The target was acylphosphatase from Synechococcus sp., a small enzyme that hydrolyzes acyl phosphates. Its site was a helical surface with adjoining loops, and the binder was a nanobody (VHH).

Target sequence: MSDRVRVHVWIRGRVQGVGFRAHTEAMALHAGVQGWVRNLRDGRVEAVFEGSPAAVEAMLRWCQQGSPGSVVEAIEQRSEPPEGLPTFEIRPTV

Starting nanobody: DVQLQESGGGLVQAGGSLRLSCAASGSISSFLIVGWWRQAPGKEREFVARILAGEDTRLADSVKGRFTISIDSAENTLALQMNRLKPEDTAVYYCFAIDRPIYWGQGTQVTVSS

The two are predicted to dock like this:
Amino acid sequence: MSDRVRVHVWIRGRVQGVGFRAHTEAMALHAGVQGWVRNLRDGRVEAVFEGSPAAVEAMLRWCQQGSPGSVVEAIEQRSEPPEGLPTFEIRPTV
Amino acid sequence: DVQLQESGGGLVQAGGSLRLSCAASGSISSFLIVGWWRQAPGKEREFVARILAGEDTRLADSVKGRFTISIDSAENTLALQMNRLKPEDTAVYYCFAIDRPIYWGQGTQVTVSS
Repeated sequence: MSDRVRVHVWIRGRVQGVGFRAHTEAMALHAGVQGWVRNLRDGRVEAVFEGSPAAVEAMLRWCQQGSPGSVVEAIEQRSEPPEGLPTFEIRPTV
Repeated sequence: DVQLQESGGGLVQAGGSLRLSCAASGSISSFLIVGWWRQAPGKEREFVARILAGEDTRLADSVKGRFTISIDSAENTLALQMNRLKPEDTAVYYCFAIDRPIYWGQGTQVTVSS
């Protein structure tokens, strides 16, 4: 069957208040990726992407530039065992 | 600004075939994601198919085995081959392309009569 991967990311820059989470959700829908995205109170965006390797790679490539108002300065990534997430959602800020 | 132009829609009887094409003002293969959505009257838009980075494809379960998505590099178009069409495939079909924002075409009507 298809391979499934999970990547956890922390994104720094001007990434809050610029439509980043909404665009991330739209991208996940179009790529066929499950997971979630949220703002962190320290100013970062945190996300988890689960899906095929190609779909997750597309999400990661998109995150390098982000939404049309954003400035992405750095992305930290961590590969994790897939959790089997059923949907993609925007989660509350923490 | 990217412009997308769909063509190939029309009226077809159930069991028939249509081929939709989408031309882009830039190179179709340069987009991160290209694909098709559709919207039937009174319903929300529904995912149909997409290609990631010009090679990885995914189709909605409702169209697997009947529809094929491809890029025609020579014509610089995205194509959707639709076979064994059913009345429930009746919808406006929209091409989309993603670079940083999402670009949408104007839509092309597909009507499948029983």

Residues are numbered sequentially along each chain, not by an antibody scheme, and all swaps were in the nanobody. Every structure and outcome here was computed, and none was checked by experiment.

In the starting model, the nanobody's I33, W37, F96 and I98 surrounded target H30, while its R50 hydrogen-bonded to the backbone there. Its L52 lay against a patch of target alanines, its L32 met target A58, R61 and W62, and its R100 reached the target's Q65–S70 stretch.

The first step, R58Q+F96D, ranked better than the start and became the current lead. In CDR2, R58 had only grazed target A31 and G32, whereas glutamine hydrogen-bonded to target S52. In CDR3, aspartate kept phenylalanine's contact with target H30 and added a hydrogen bond, although the nanobody's W37 lost its own bond to that histidine. Either new polar pairing could have helped.

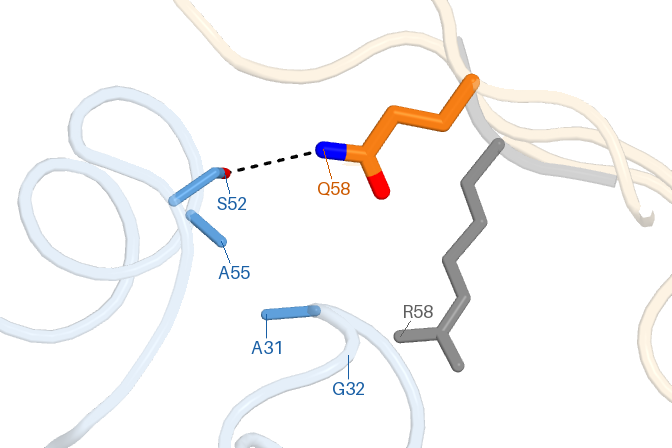
R58Q near target A31, G32, S52 and A55, with the old side chain gray, the new one orange and target residues blue. Here and below, any dashes link polar atoms that lie close in one sampled model; the text follows the consensus of the predictions, so the two can differ.

Q58W+R100T greatly reduced predicted binding and was dropped. The variant could not be placed reliably. It lacked both the glutamine that bonded to target S52 and the long CDR3 arginine that bonded to the backbone of target Q65, G66, S67 and S70, so either loss, or the bulk of tryptophan, may have been responsible.

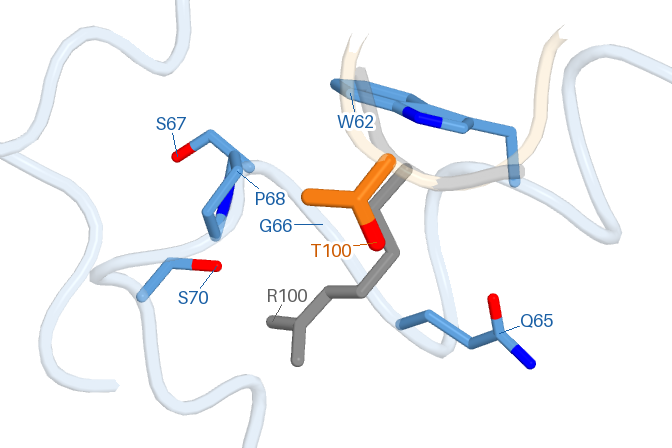
R100T laid onto the earlier design's pose, beside target W62, Q65–P68 and S70.

D96F+I98V was predicted to be tolerated, leaving the current lead in place. The restored phenylalanine touched target H30 without a hydrogen bond, and the shorter valine kept target M27 but no longer reached H30. The aspartate's bond therefore seemed dispensable, at least alongside valine.

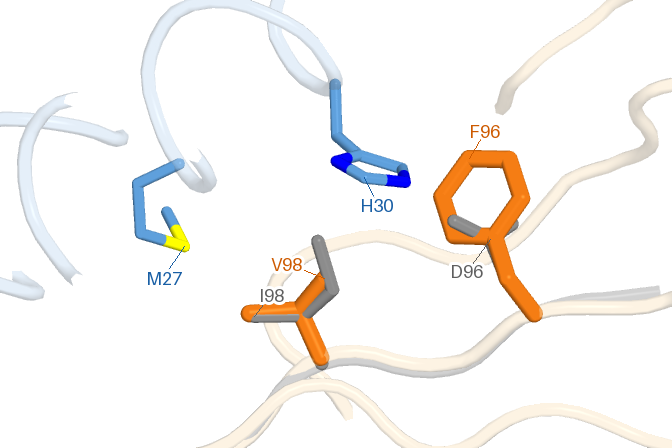
D96F+I98V beside target M27 and H30.

On its own, L52Q ranked far worse and was discarded. This CDR2 leucine had covered target A31, A54 and A55, and with glutamine no dependable binding geometry emerged. Alanine methyl groups offer an amide no hydrogen-bond partners, so the patch probably suited a nonpolar side chain.

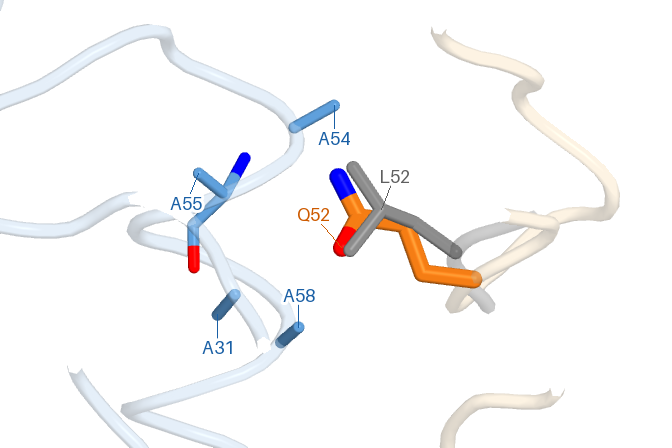
L52Q among target A31, A54, A55 and A58.

L32R+L52F was computed to be strongly unfavorable and was not kept. The model found no convincing arrangement for the complex. In CDR1, L32 had rested on target R61 and W62, where another arginine could have met charge repulsion, while a rigid phenylalanine may have fitted the alanine patch poorly. The two effects could not be separated.

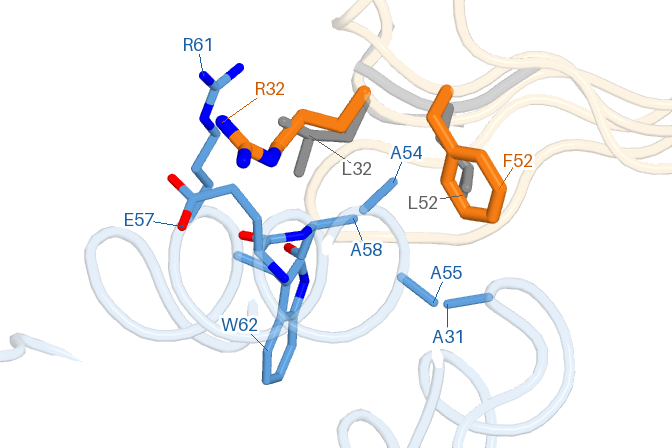
L32R+L52F superimposed on the earlier design's pose, with target A31, A54, A55, R61 and W62.

With I33V+L52N, predicted binding was reduced, and the current lead stayed. The nanobody's placement was again uncertain. Valine shortened a CDR1 side chain that had touched target M27, H30 and A31, and asparagine brought an amide to the alanine-facing position. The latter echoed L52Q, though the valine may also have cost something.

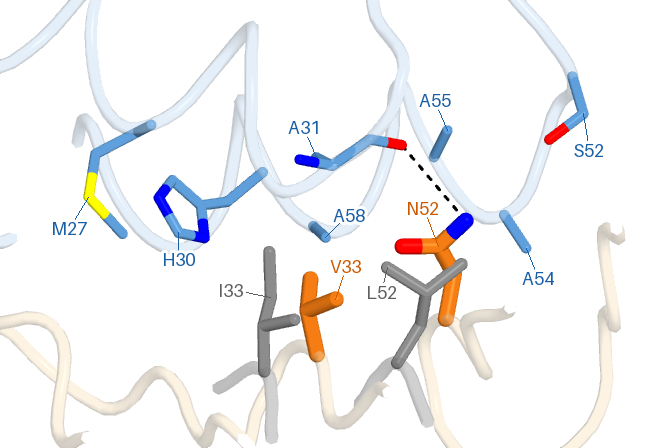
I33V+L52N with target M27, H30, A31, A54 and A55.

A53T left predicted binding essentially unchanged and was not adopted. This CDR2 alanine had just brushed target R61. Threonine also came near target A54 and A58, but all three contacts were faint, apparently too faint to matter.

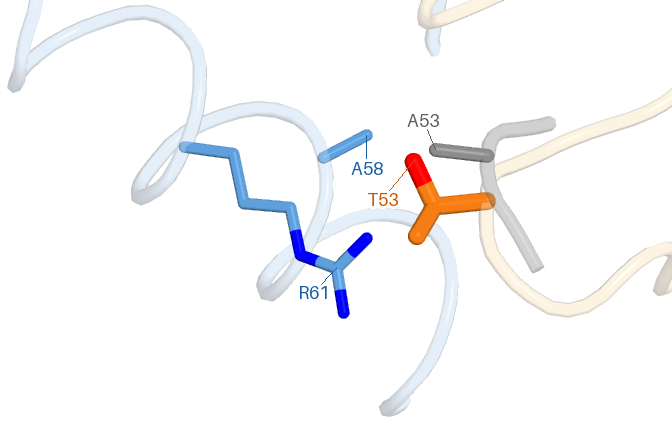
A53T next to target A58 and R61.

I98Y+R100H ranked about level with the current lead, which was retained. Tyrosine kept target M27 and exchanged H30 for W62. Histidine still lay against target Q65 but made none of the arginine's hydrogen bonds. The contacts did not readily explain so mild a result, although the tyrosine's packing and a new bond from nanobody D56 to target S52 may have compensated.

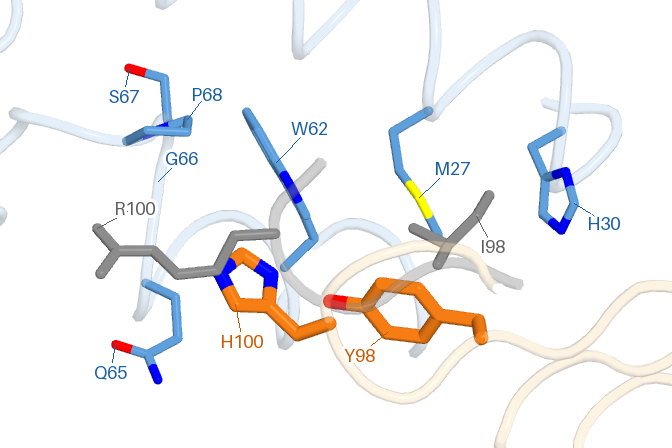
I98Y+R100H with target M27, H30, W62 and Q65–P68.

P101Y was predicted to be highly advantageous, and this variant became the current lead. The CDR3 proline had scarcely reached target P68, whereas tyrosine packed against it, and the nanobody's neighboring I102 gained contact with target M27. Aromatic rings pair well with proline rings, a likely source of the gain. Releasing the nanobody's backbone from proline's constraint may have helped too.

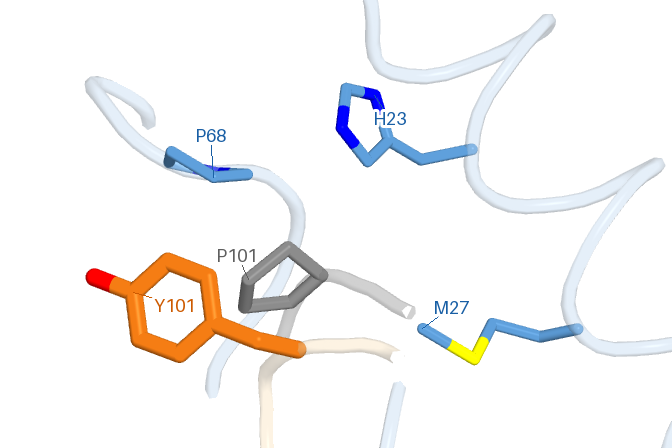
P101Y with target H23, M27 and P68.

The next step, I98T, was computed to be neutral and was not carried forward. Threonine held on to target M27 and gave up H30, as valine had. This suggested that position 98 did not need to bridge both residues.

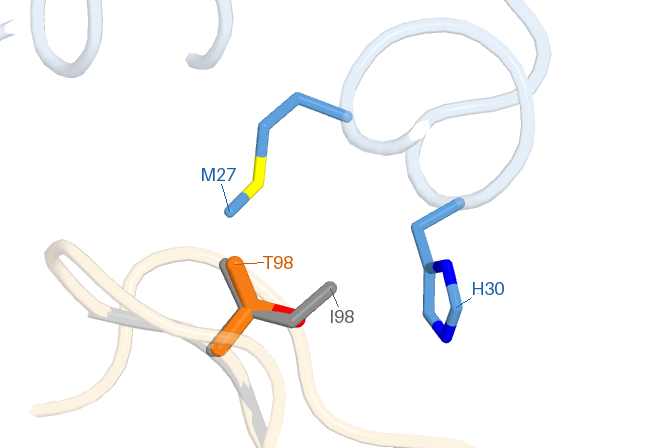
I98T beside target M27 and H30.

D56E+D96W ranked far worse and was set aside. In CDR2, glutamate kept the contact with target A54 and added a hydrogen bond to target S52. Tryptophan lay on target H30 without the aspartate's bond, and nanobody I33 lost touch with that histidine. Since phenylalanine had been tolerated at 96, crowding by the larger ring was a plausible cause, but the glutamate could not be cleared.

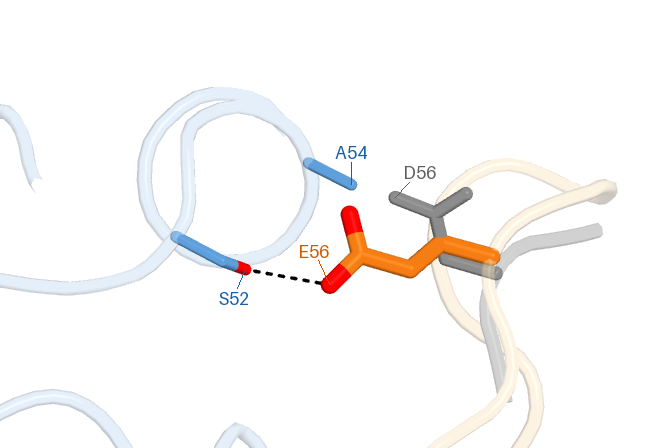
D56E near target S52 and A54.

Predicted binding improved with A53G+I98A, and both swaps entered the current lead. Glycine gave up the alanine's glancing contacts with target A54 and R61, while alanine at 98 retained target M27 but not H30. No contact was gained, so the contacts left the improvement unexplained, and neither swap could be credited alone.

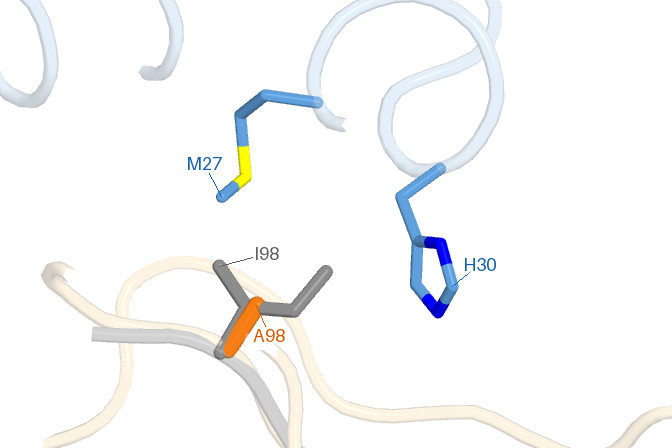
I98A beside target M27 and H30.

Q58N+D96K was predicted to be severely damaging and was rejected. Asparagine, one methylene shorter than glutamine, lost the bond to target S52. Lysine still touched and hydrogen-bonded to target H30, but the nanobody shifted on the target. The lost reach at 58, or a long, positively charged side chain at 96, may have unsettled the fit.

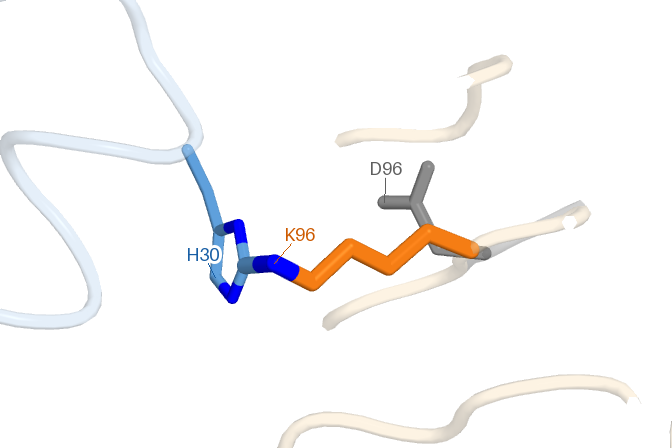
D96K next to target H30.

A98W+R100Y ranked far below the current lead and went no further. Tryptophan spread from target M27 onto H30, A31 and A58, while tyrosine lay on target R61 and made none of the arginine's hydrogen bonds. The nanobody's L32, I33 and L52 each lost a contact. Because I98Y+R100H had shed those bonds without penalty, disruption by the bulkier pair probably contributed.

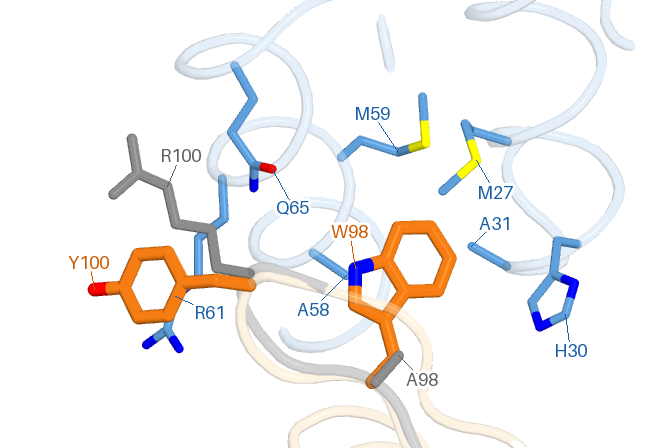
A98W+R100Y with the old binder laid onto the new pose, near target M27, H30, A31, A58, R61 and Q65.

D56T made no appreciable difference to predicted binding, so the current lead kept its aspartate. Both side chains rested on target A54, implying that this contact did not depend on a negative charge.

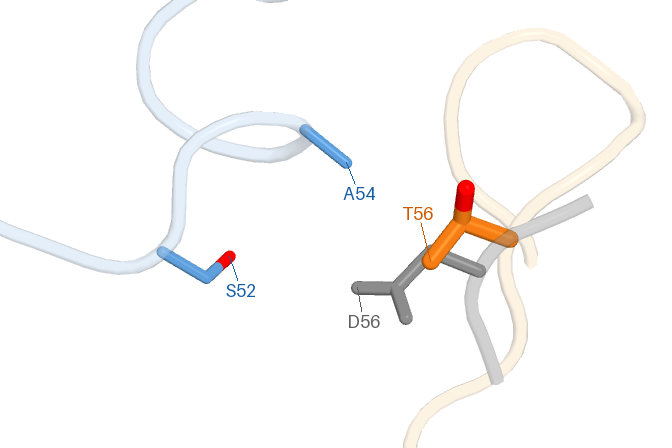
D56T near target S52 and A54.

L52I+I102V was computed to be unfavorable and was left behind. Isoleucine, which branches closer to the backbone than leucine, kept target A54 and A55 but missed A31. Valine in CDR3 kept target H30 but lost A26 and M27. Thinner packing at either position may have outweighed a new bond from nanobody R50 to the backbone of target L29.

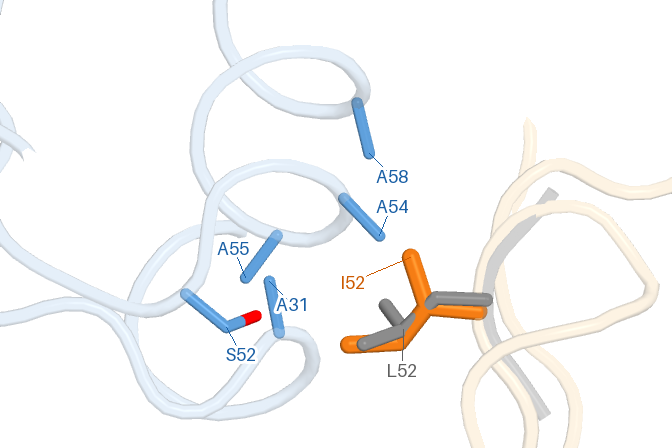
L52I among target A31, S52, A54, A55 and A58.

G53L ranked better and was taken into the current lead. Glycine had made no lasting contact, whereas leucine lay across target A54, E57, A58 and R61. It probably had the reach, which alanine and threonine had lacked, to cover the alanine methyls and the aliphatic stems of the two charged residues.

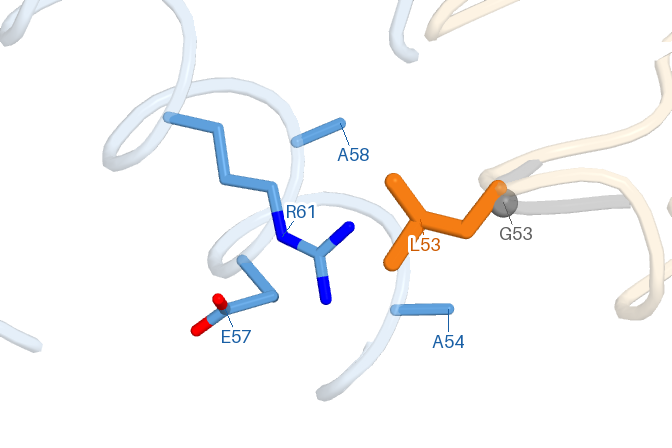
G53L with target A54, E57, A58 and R61.

That variant was the best overall, carrying A53L+R58Q+F96D+I98A+P101Y relative to the start. It ranked far better than the starting nanobody, and its interface was predicted with confidence.

Final nanobody: DVQLQESGGGLVQAGGSLRLSCAASGSISSFLIVGWWRQAPGKEREFVARILLGEDTQLADSVKGRFTISIDSAENTLALQMNRLKPEDTAVYYCDAADRYIYWGQGTQVTVSS

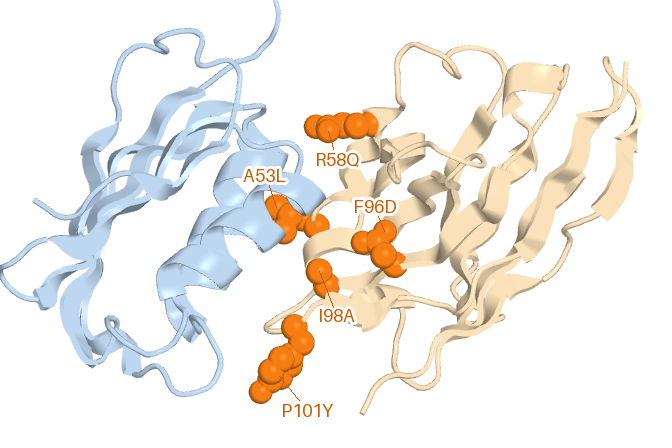
The whole final complex, with the target pale blue, the nanobody pale orange and side chains that differ from the start as orange spheres.

Taken together, the predictions favored nonpolar cover for the target's helices: leucine at nanobody position 52 on the alanine patch, and another at 53 reaching toward target E57 and R61. They strongly favored tyrosine at 101 against target P68. The nanobody's I33, W37 and I102 stayed around target H30, and its L32 on target R61 and W62. Among polar contacts, the best design used glutamine at 58 for target S52, and arginines at 50 and 100 for the target backbone, although histidine at 100 was tolerated alongside I98Y. There was latitude for aspartate or phenylalanine at 96 and aspartate or threonine at 56, and a small residue sufficed at 98.

The clearest thing to avoid, by these predictions, was a polar amide at nanobody position 52. Other warnings came only from paired swaps and were less certain: tryptophan or lysine at 96, tryptophan or asparagine at 58, arginine at 32, phenylalanine or isoleucine at 52, tryptophan at 98, threonine or tyrosine at 100, and shortening the isoleucines at 33 and 102.